# Binding a DarT domain-containing protein with a helical minibinder

How does a small helical protein grip a surface where aromatic rings sit among amides and charges of both signs? Covering the rings is favorable, but any polar group buried along the way loses its water and needs a new partner. That was the problem posed by this site on a DarT domain-containing protein from Nitrobacteraceae. All structures and binding changes here were computed by a model that assessed predicted interfaces, and none was measured.

Target sequence: MNLDVFLAKVRASKQFNYFYHFTDKANLASIRERGILSTSELRRLGIFDKVRTGGDANSLQSDIQTGTDKYVCLCFTNNHPMSFRASERGIDPVYLSINPEIIKLPGVMITNAASNQGGVVKQAAEIALDELHLDPIYSWIDWTHHPEARDHRILAEKYEVLVPKNVAVGYIVAGL

Starting binder, 65 residues: MSDEQERHVRKILREFLEANREILESGTREELEALKERMYDFLERNPDVVQLMKPVYMRVLKKLK

Folding the sequences together gives this model.
């Protein structure tokens, strides 16, 4: 899919006009100063221990094994219930809204499932966008009466946009 | 969200909360733990409800501390 065609779909949406990143409110000062850094960048800069990550030890190891740790992971929606499990672990979750133009940056990848899972392929954005089911994100149907469309929407909640290294502050349009 | 979508989302949330009103108000620790898990399952099956459920979910977590 041409990226400008995709961005027009995002702008026309009545619900989701951004990409989204959830984080701990405690991280906002660091994010205002440095942007959103991948865990690989946090480690390289010696500040990983100063940031509250949302993952447990197994998840962080999976990130390294899959190369996901080199990316900042964004979602297509701000509705993922994982933020509630993060709250149980003492994380104070907030969603940051990210300018979708970021998809044009070199090296941006997309996955159709959580990128740290084995077997999940990272693809260039234009290729991945042709293979995703985007209508469950950008169109609404009464999910109670349309279980196949609801199942596609539940799967679409797991789609990720992978931005190499960092998301600069200039791409963060809300939540700071 | 469109007005139609918002009315639908609020209706299904209201129905869920009314079905669990007594536990939310005066539930035992065991009942509140079970409710928390049912809330999570409900959110997984109804992703558009997540933002509206957040205050209620946080109150349940506070009661369980």

Each candidate was built on, and compared with, the baseline: the best design up to that point.

## The Phe84 face and the loop between binder helices 2 and 3

The first candidate carried p.Lys54Phe in helix 3, where the lysine had lain against target Phe84. Predicted binding stayed about the same, and the change was not kept. The new ring touched target Phe84 and Ser87, but binder Met58 lost its hold on Ser87, so one contact may simply have replaced another.

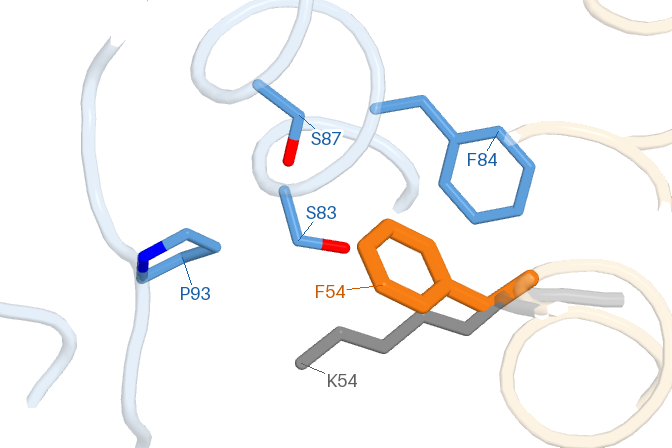
The p.Lys54Phe change near target Ser83, Phe84, Ser87 and Pro93, with the old side chain gray, the new one orange and target residues blue. Dashes in these pictures mark polar contacts in a single prediction; only those that persist from model to model count as bonds in the text.

Next came p.Asn46Arg, at a loop position with no lasting target contact. This candidate was predicted to bind more weakly. Arg46 reached target Trp143, but binder Asp48 lost its hydrogen bonds to target Gln15 and Trp143. The added contact probably did not repay the disturbance to its neighbor.

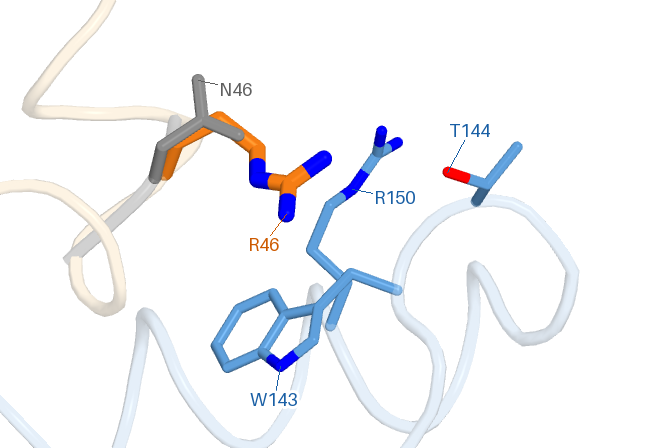
The p.Asn46Arg change with target Trp143, Thr144 and Arg150.

Asp48 itself, which made those hydrogen bonds and a salt bridge to target Arg153, was replaced in p.Asp48Thr. Weaker binding was again predicted. Threonine only grazed target Asn79 and Trp143, and an uncharged hydroxyl was presumably a poor substitute for a carboxylate beside arginine.

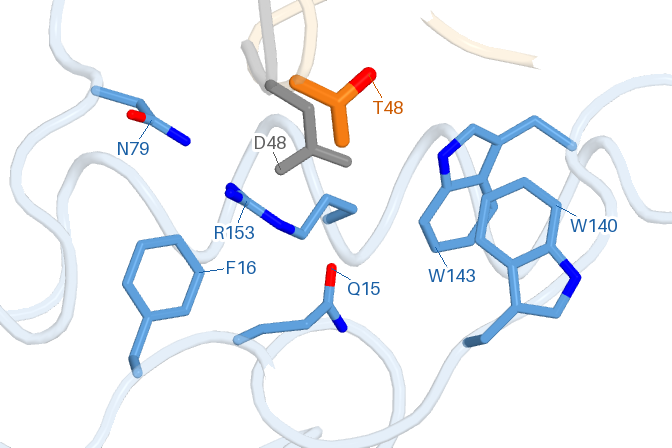
The p.Asp48Thr change among target Gln15, Asn79, Trp143 and Arg153.

In helix 2, p.Tyr40Ile removed a ring that rested on target Pro81 and Arg85. The model predicted no real difference, leaving the baseline as it was. Isoleucine met target Phe84 and Arg85 while binder Glu44 picked up Pro81, suggesting that this patch could be covered in more than one way.

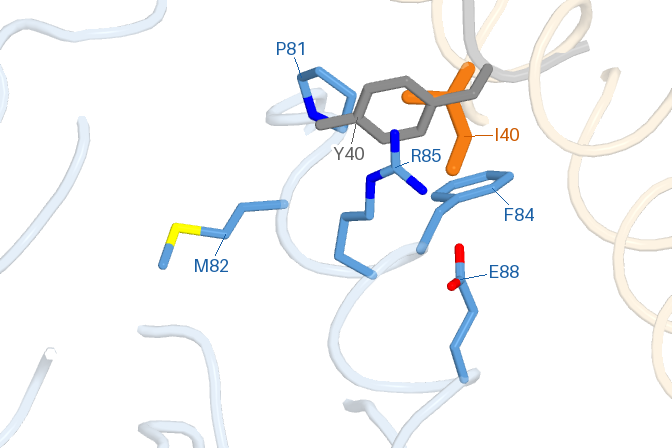
The p.Tyr40Ile change facing target Pro81, Phe84 and Arg85.

The change p.Val50Ala shortened a helix 3 side chain that touched target Asn79 and Phe84. The candidate was predicted to bind more tightly and became the baseline. Alanine kept both contacts, and binder Asp48 now hydrogen-bonded to target Asn79 instead of Trp143. Binder Glu44 and Tyr57 gained packing against target Pro81 and Glu88, respectively, although binder Gln51 lost a hydrogen bond. The smaller residue may have let the helix settle more comfortably.

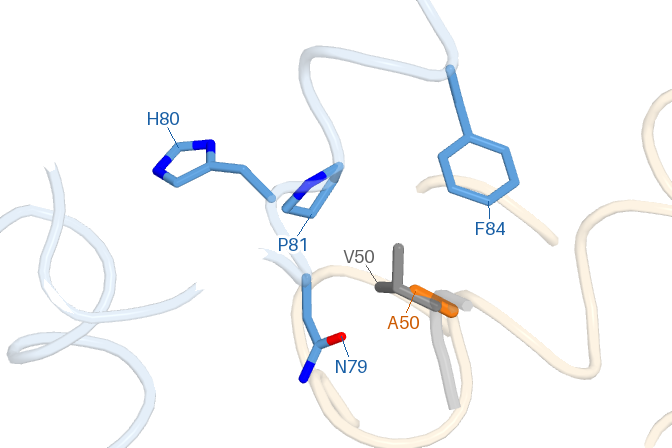
The p.Val50Ala change beside target Asn79, His80, Pro81 and Phe84.

## The Trp140 edge and binder helix 2

The next candidate paired p.Gln5Leu with p.Tyr40Ile. Gln5, in helix 1, had hydrogen-bonded to target Gln15 and leaned on Trp140, while Tyr40 still covered target Pro81 and Arg85. Together they were predicted to weaken binding. Leu5 kept Trp140 but could not make the hydrogen bond, and Ile40 again met Phe84 and Arg85. Since Ile40 had been neutral on the earlier baseline, Leu5 was the likelier cause, though it was never tested alone.

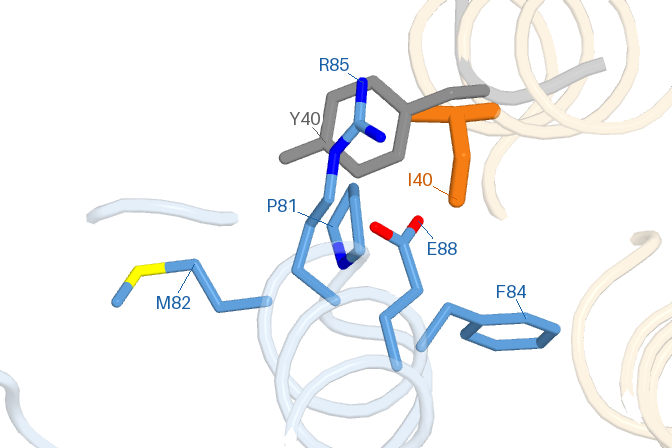
The p.Tyr40Ile change in this pair, with target Pro81, Phe84 and Arg85.

With p.Leu43Ala, helix 2 gave up a leucine that now contacted target Pro81 and Phe84. Predicted binding held level, so the change was set aside. Alanine still reached both residues, and binder Tyr40 gained contact with Phe84. The leucine's extra bulk was apparently dispensable.

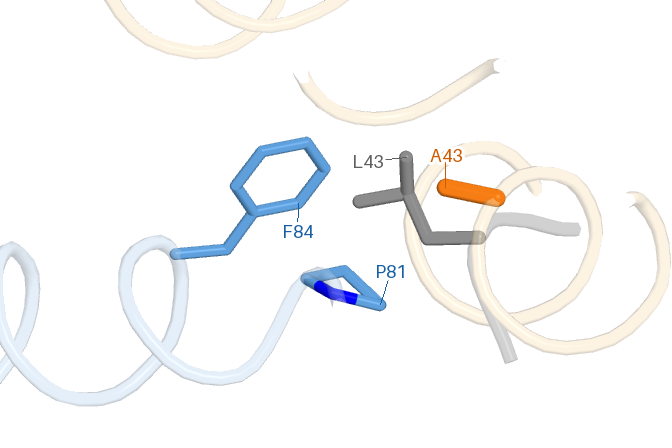
The p.Leu43Ala change opposite target Pro81 and Phe84.

Binder Arg45 sat close to the like charge of target Arg150, and p.Arg45Ala took its charge away. The candidate was predicted to bind about as well as the baseline and was not adopted. Alanine just brushed target Arg150 and Ile154. Perhaps water had already screened the repulsion, or losing the hydrogen bond between binder Asp48 and target Asn79 offset any relief.

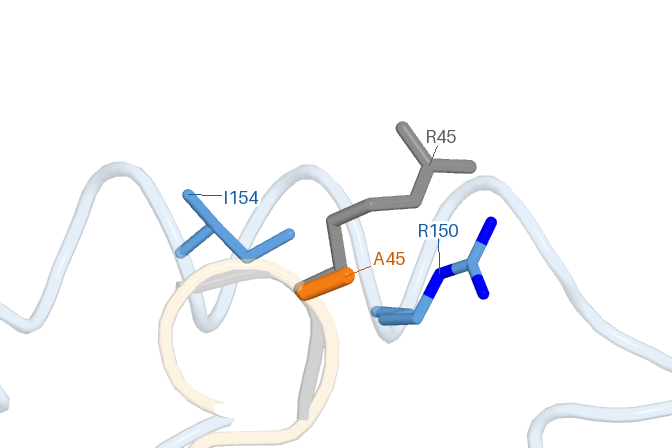
The p.Arg45Ala change near target Arg150 and Ile154.

## Between target Gln15 and Arg153

The change p.Asp48Gly removed the side chain of a residue that hydrogen-bonded to target Gln15 and Asn79 and paired with Arg153. Much weaker binding was predicted. Glycine made only a glancing contact with target Glu157. Helix 1 also shifted, with binder Met1 leaving target Lys14 and Gln15, and binder Glu4 leaving Trp140. The aspartate seemed to help position more than its own loop, and glycine's flexibility may have added to the cost.

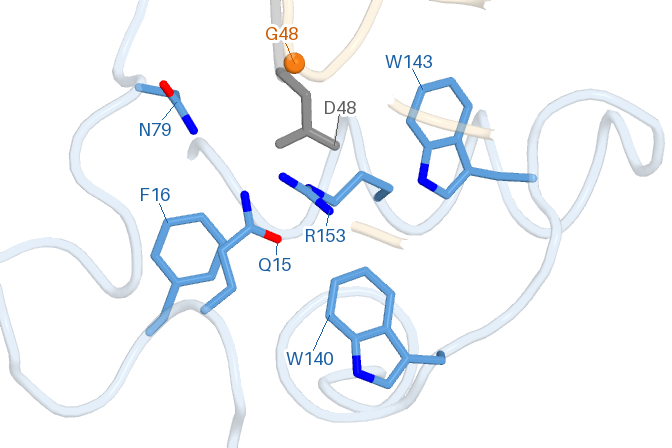
The p.Asp48Gly change among target Gln15, Asn79, Trp143 and Arg153.

Another candidate combined p.His8Leu, at a histidine resting on target Trp140, with p.Asp48Tyr at the same polar junction. It was predicted to bind far more weakly. Leu8 touched target Thr144 instead, and Tyr48 lay against Trp143 without the hydrogen bonds or salt bridge. The two effects could not be separated, but the result fitted the other replacements of Asp48, which all lacked its negative charge.

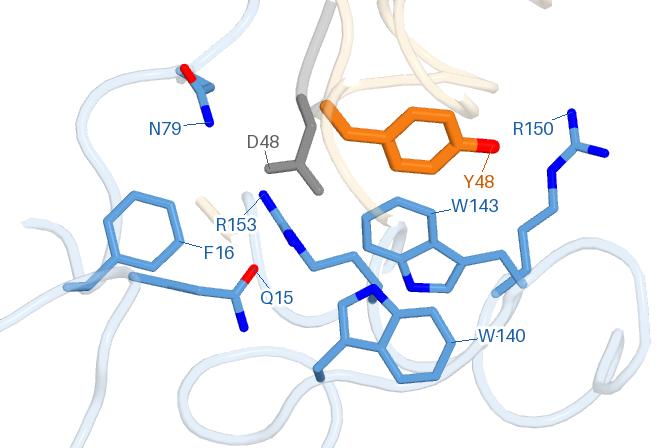
The p.Asp48Tyr change with target Gln15, Asn79, Trp143 and Arg153.

## Along the target from Asn78 to Ser87

The changes p.Leu43Ala and p.Lys54Phe were then made together. Leu43 had been touching target Pro81 and Phe84, and Lys54 only Phe84. This candidate was predicted to bind more tightly, and both changes entered the baseline. Ala43 retained its contacts, while Phe54 spread across target Ser83, Phe84, Ser87 and Pro93, a broad surface suited to a flat ring.

Each change had been neutral alone, although Phe54 had been tested while position 50 was still valine. A reasonable inference is that alanine at 43, at 50 or at both allowed the ring to seat more fully.

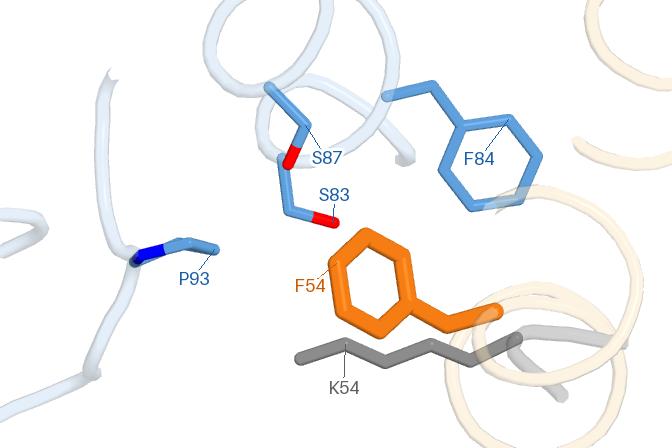
The p.Lys54Phe change in this pair, against target Ser83, Phe84, Ser87 and Pro93.

In this baseline, binder Gln51 once more hydrogen-bonded to the backbone of target Asn78, and p.Gln51Asn shortened it by a methylene. Tighter binding was predicted, so Asn51 was carried forward. It kept that bond, nestled against target Asn79 and hydrogen-bonded to it through its own backbone. Binder Ala50 also gained a backbone hydrogen bond to Asn79 and a contact with target His80. The shorter amide probably drew the start of helix 3 closer to the target loop.

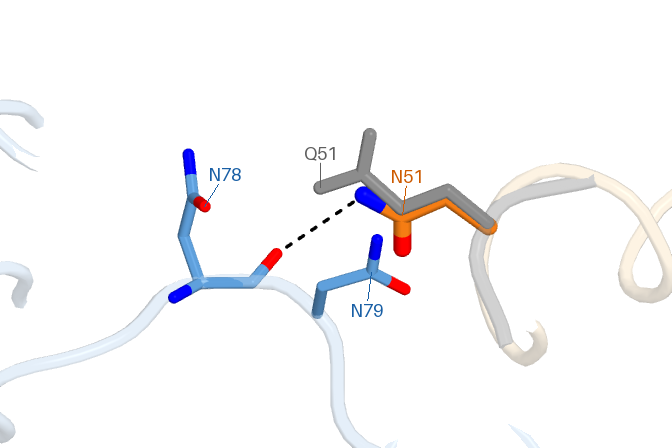
The p.Gln51Asn change beside target Asn78 and Asn79.

The following candidate carried p.Glu4Gln and p.Ala50Leu. Glu4 had rested on target Trp140, and Ala50 had fitted against target His80, Pro81 and Phe84 while bonding to Asn79. The pair was predicted to bind much more weakly. Gln4 stayed on Trp140 and Leu50 touched the same neighbors, but the backbone hydrogen bonds from binder positions 48, 50 and 51 to Asn79 disappeared. Leucine plausibly wedged the surfaces apart, consistent with alanine outperforming valine, though this pair did not isolate it.

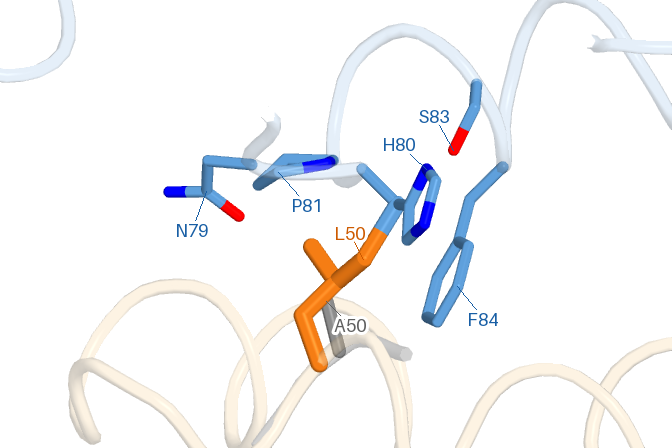
The p.Ala50Leu change with target Asn79, His80, Pro81 and Phe84.

## The charged rim, Trp140 and binder helix 3

In the candidate with p.Glu37Leu and p.Pro47Arg, the outgoing glutamate had formed a salt bridge with target Arg85, close to the like charge of Glu88. The proline had lain against target Trp143, Arg150 and Arg153. Predicted binding weakened. Leu37 found no stable partner, while Arg47 kept the proline's contacts and added target Ile154 and a salt bridge to Glu157. Those gains may have been outweighed by the lost Arg85 pairing, a looser loop or a positive charge placed among arginines.

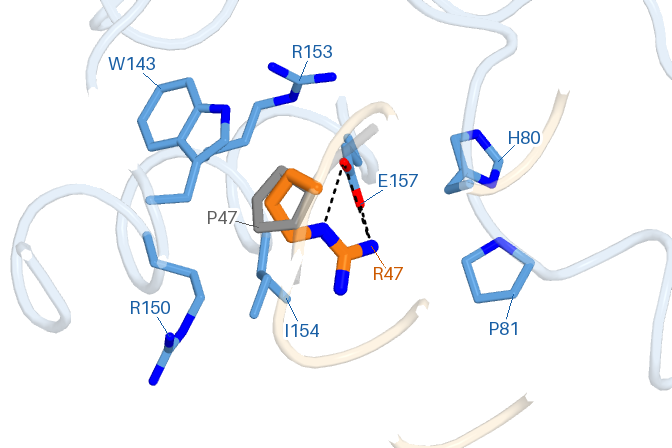
The p.Pro47Arg change among target Trp143, Arg150, Arg153, Ile154 and Glu157.

Back in helix 1, p.Glu4Ile replaced the glutamate lying on target Trp140. Binding was predicted to be essentially unchanged, and the baseline stood. Isoleucine touched the same ring, and binder Met1 regained a backbone hydrogen bond with target Lys14. The charge at position 4 seemed to matter little.

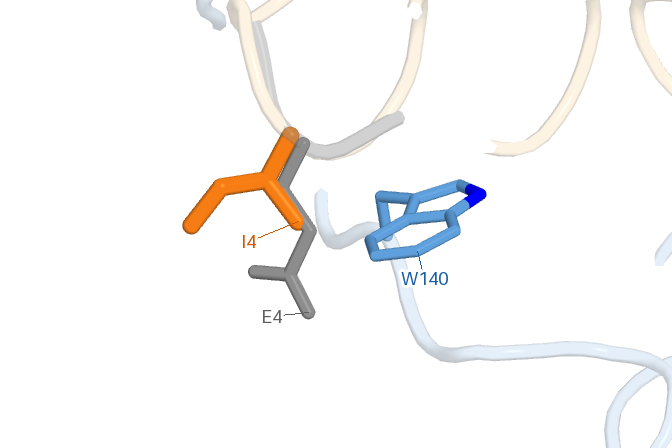
The p.Glu4Ile change next to target Trp140.

The same glutamate was exchanged in p.Glu4Met, alongside p.Tyr57Trp. Tyr57 had contacted target Phe84 and Glu88 and hydrogen-bonded to the latter. The prediction was neither tighter nor weaker, and neither change was kept. Met4 had no consistent contact. Trp57 preserved the packing and hydrogen-bonded instead to target Ser87 and the Phe84 backbone, possibly an even trade.

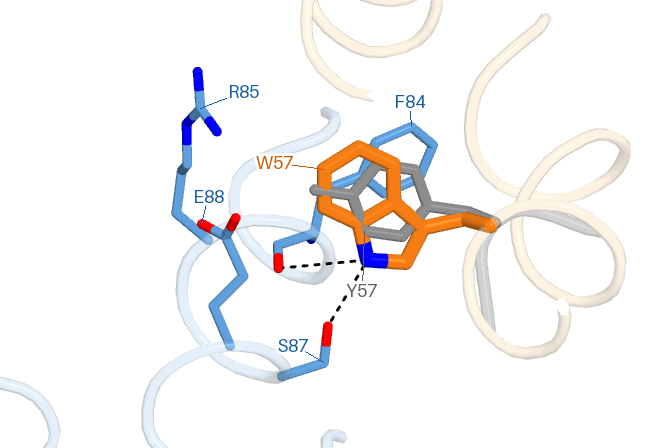
The p.Tyr57Trp change facing target Phe84, Ser87 and Glu88.

A further candidate joined p.Asn51Phe with p.Met53Leu. Asn51 had hydrogen-bonded to target Asn78 and Asn79, and Met53 had touched target Phe84. It was predicted to bind far more weakly. Phe51 retained only the backbone bond to Asn79. Leu53 still met Phe84, but binder Ala50 no longer did. Putting a bulky ring in the amide's place was the more obvious suspect, although Leu53 may have contributed.

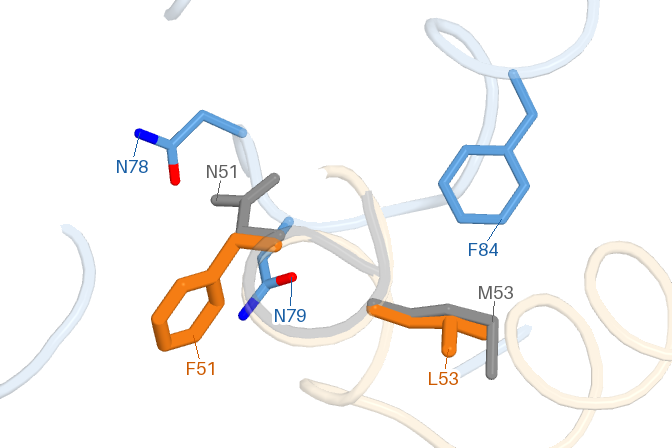
The p.Asn51Phe and p.Met53Leu changes with target Asn78, Asn79 and Phe84.

## What the target wants from a binder

The best design carried p.Leu43Ala, p.Val50Ala, p.Gln51Asn and p.Lys54Phe. It was predicted to bind far more tightly than the starting binder, with a confidently modelled interface.

Final binder: MSDEQERHVRKILREFLEANREILESGTREELEALKERMYDFAERNPDVANLMFPVYMRVLKKLK

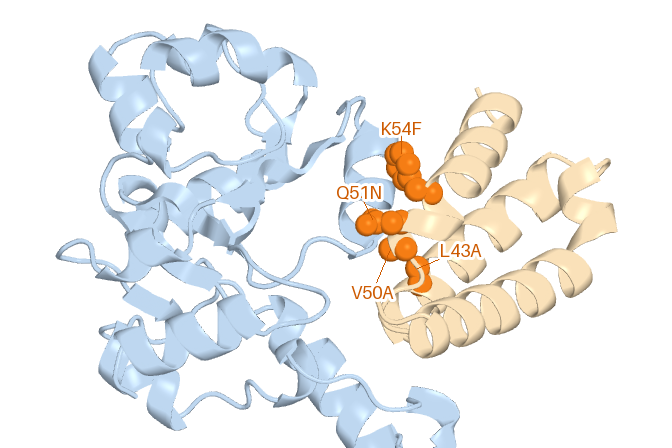
The whole final complex, with the target pale blue, the binder pale orange and the side chains that differ from the start shown as orange spheres.

The predictions favored a close fit around target Phe84 and the Asn78 to His80 loop. That meant alanine at binder position 50, a short amide at 51, and phenylalanine at 54 in combination with the alanines at 43 and 50. Binder Tyr40, Met53 and Tyr57 completed the cover over Phe84. Beside that patch, the predictions favored aspartate at binder position 48, linking target Gln15, Asn79 and Arg153.

Evidence for retaining binder Gln5, His8, Glu37 and Pro47 was less direct, because they were changed only in pairs. Positions 4, 40, 45 and 57 tolerated substitutions without a predicted gain. The predictions argued against removing the carboxylate at 48, placing arginine at 46 and, with less certainty, adding bulk at 50 or 51. In these models, extra contacts did not make up for disrupting the hydrogen bonds around binder positions 48 to 51.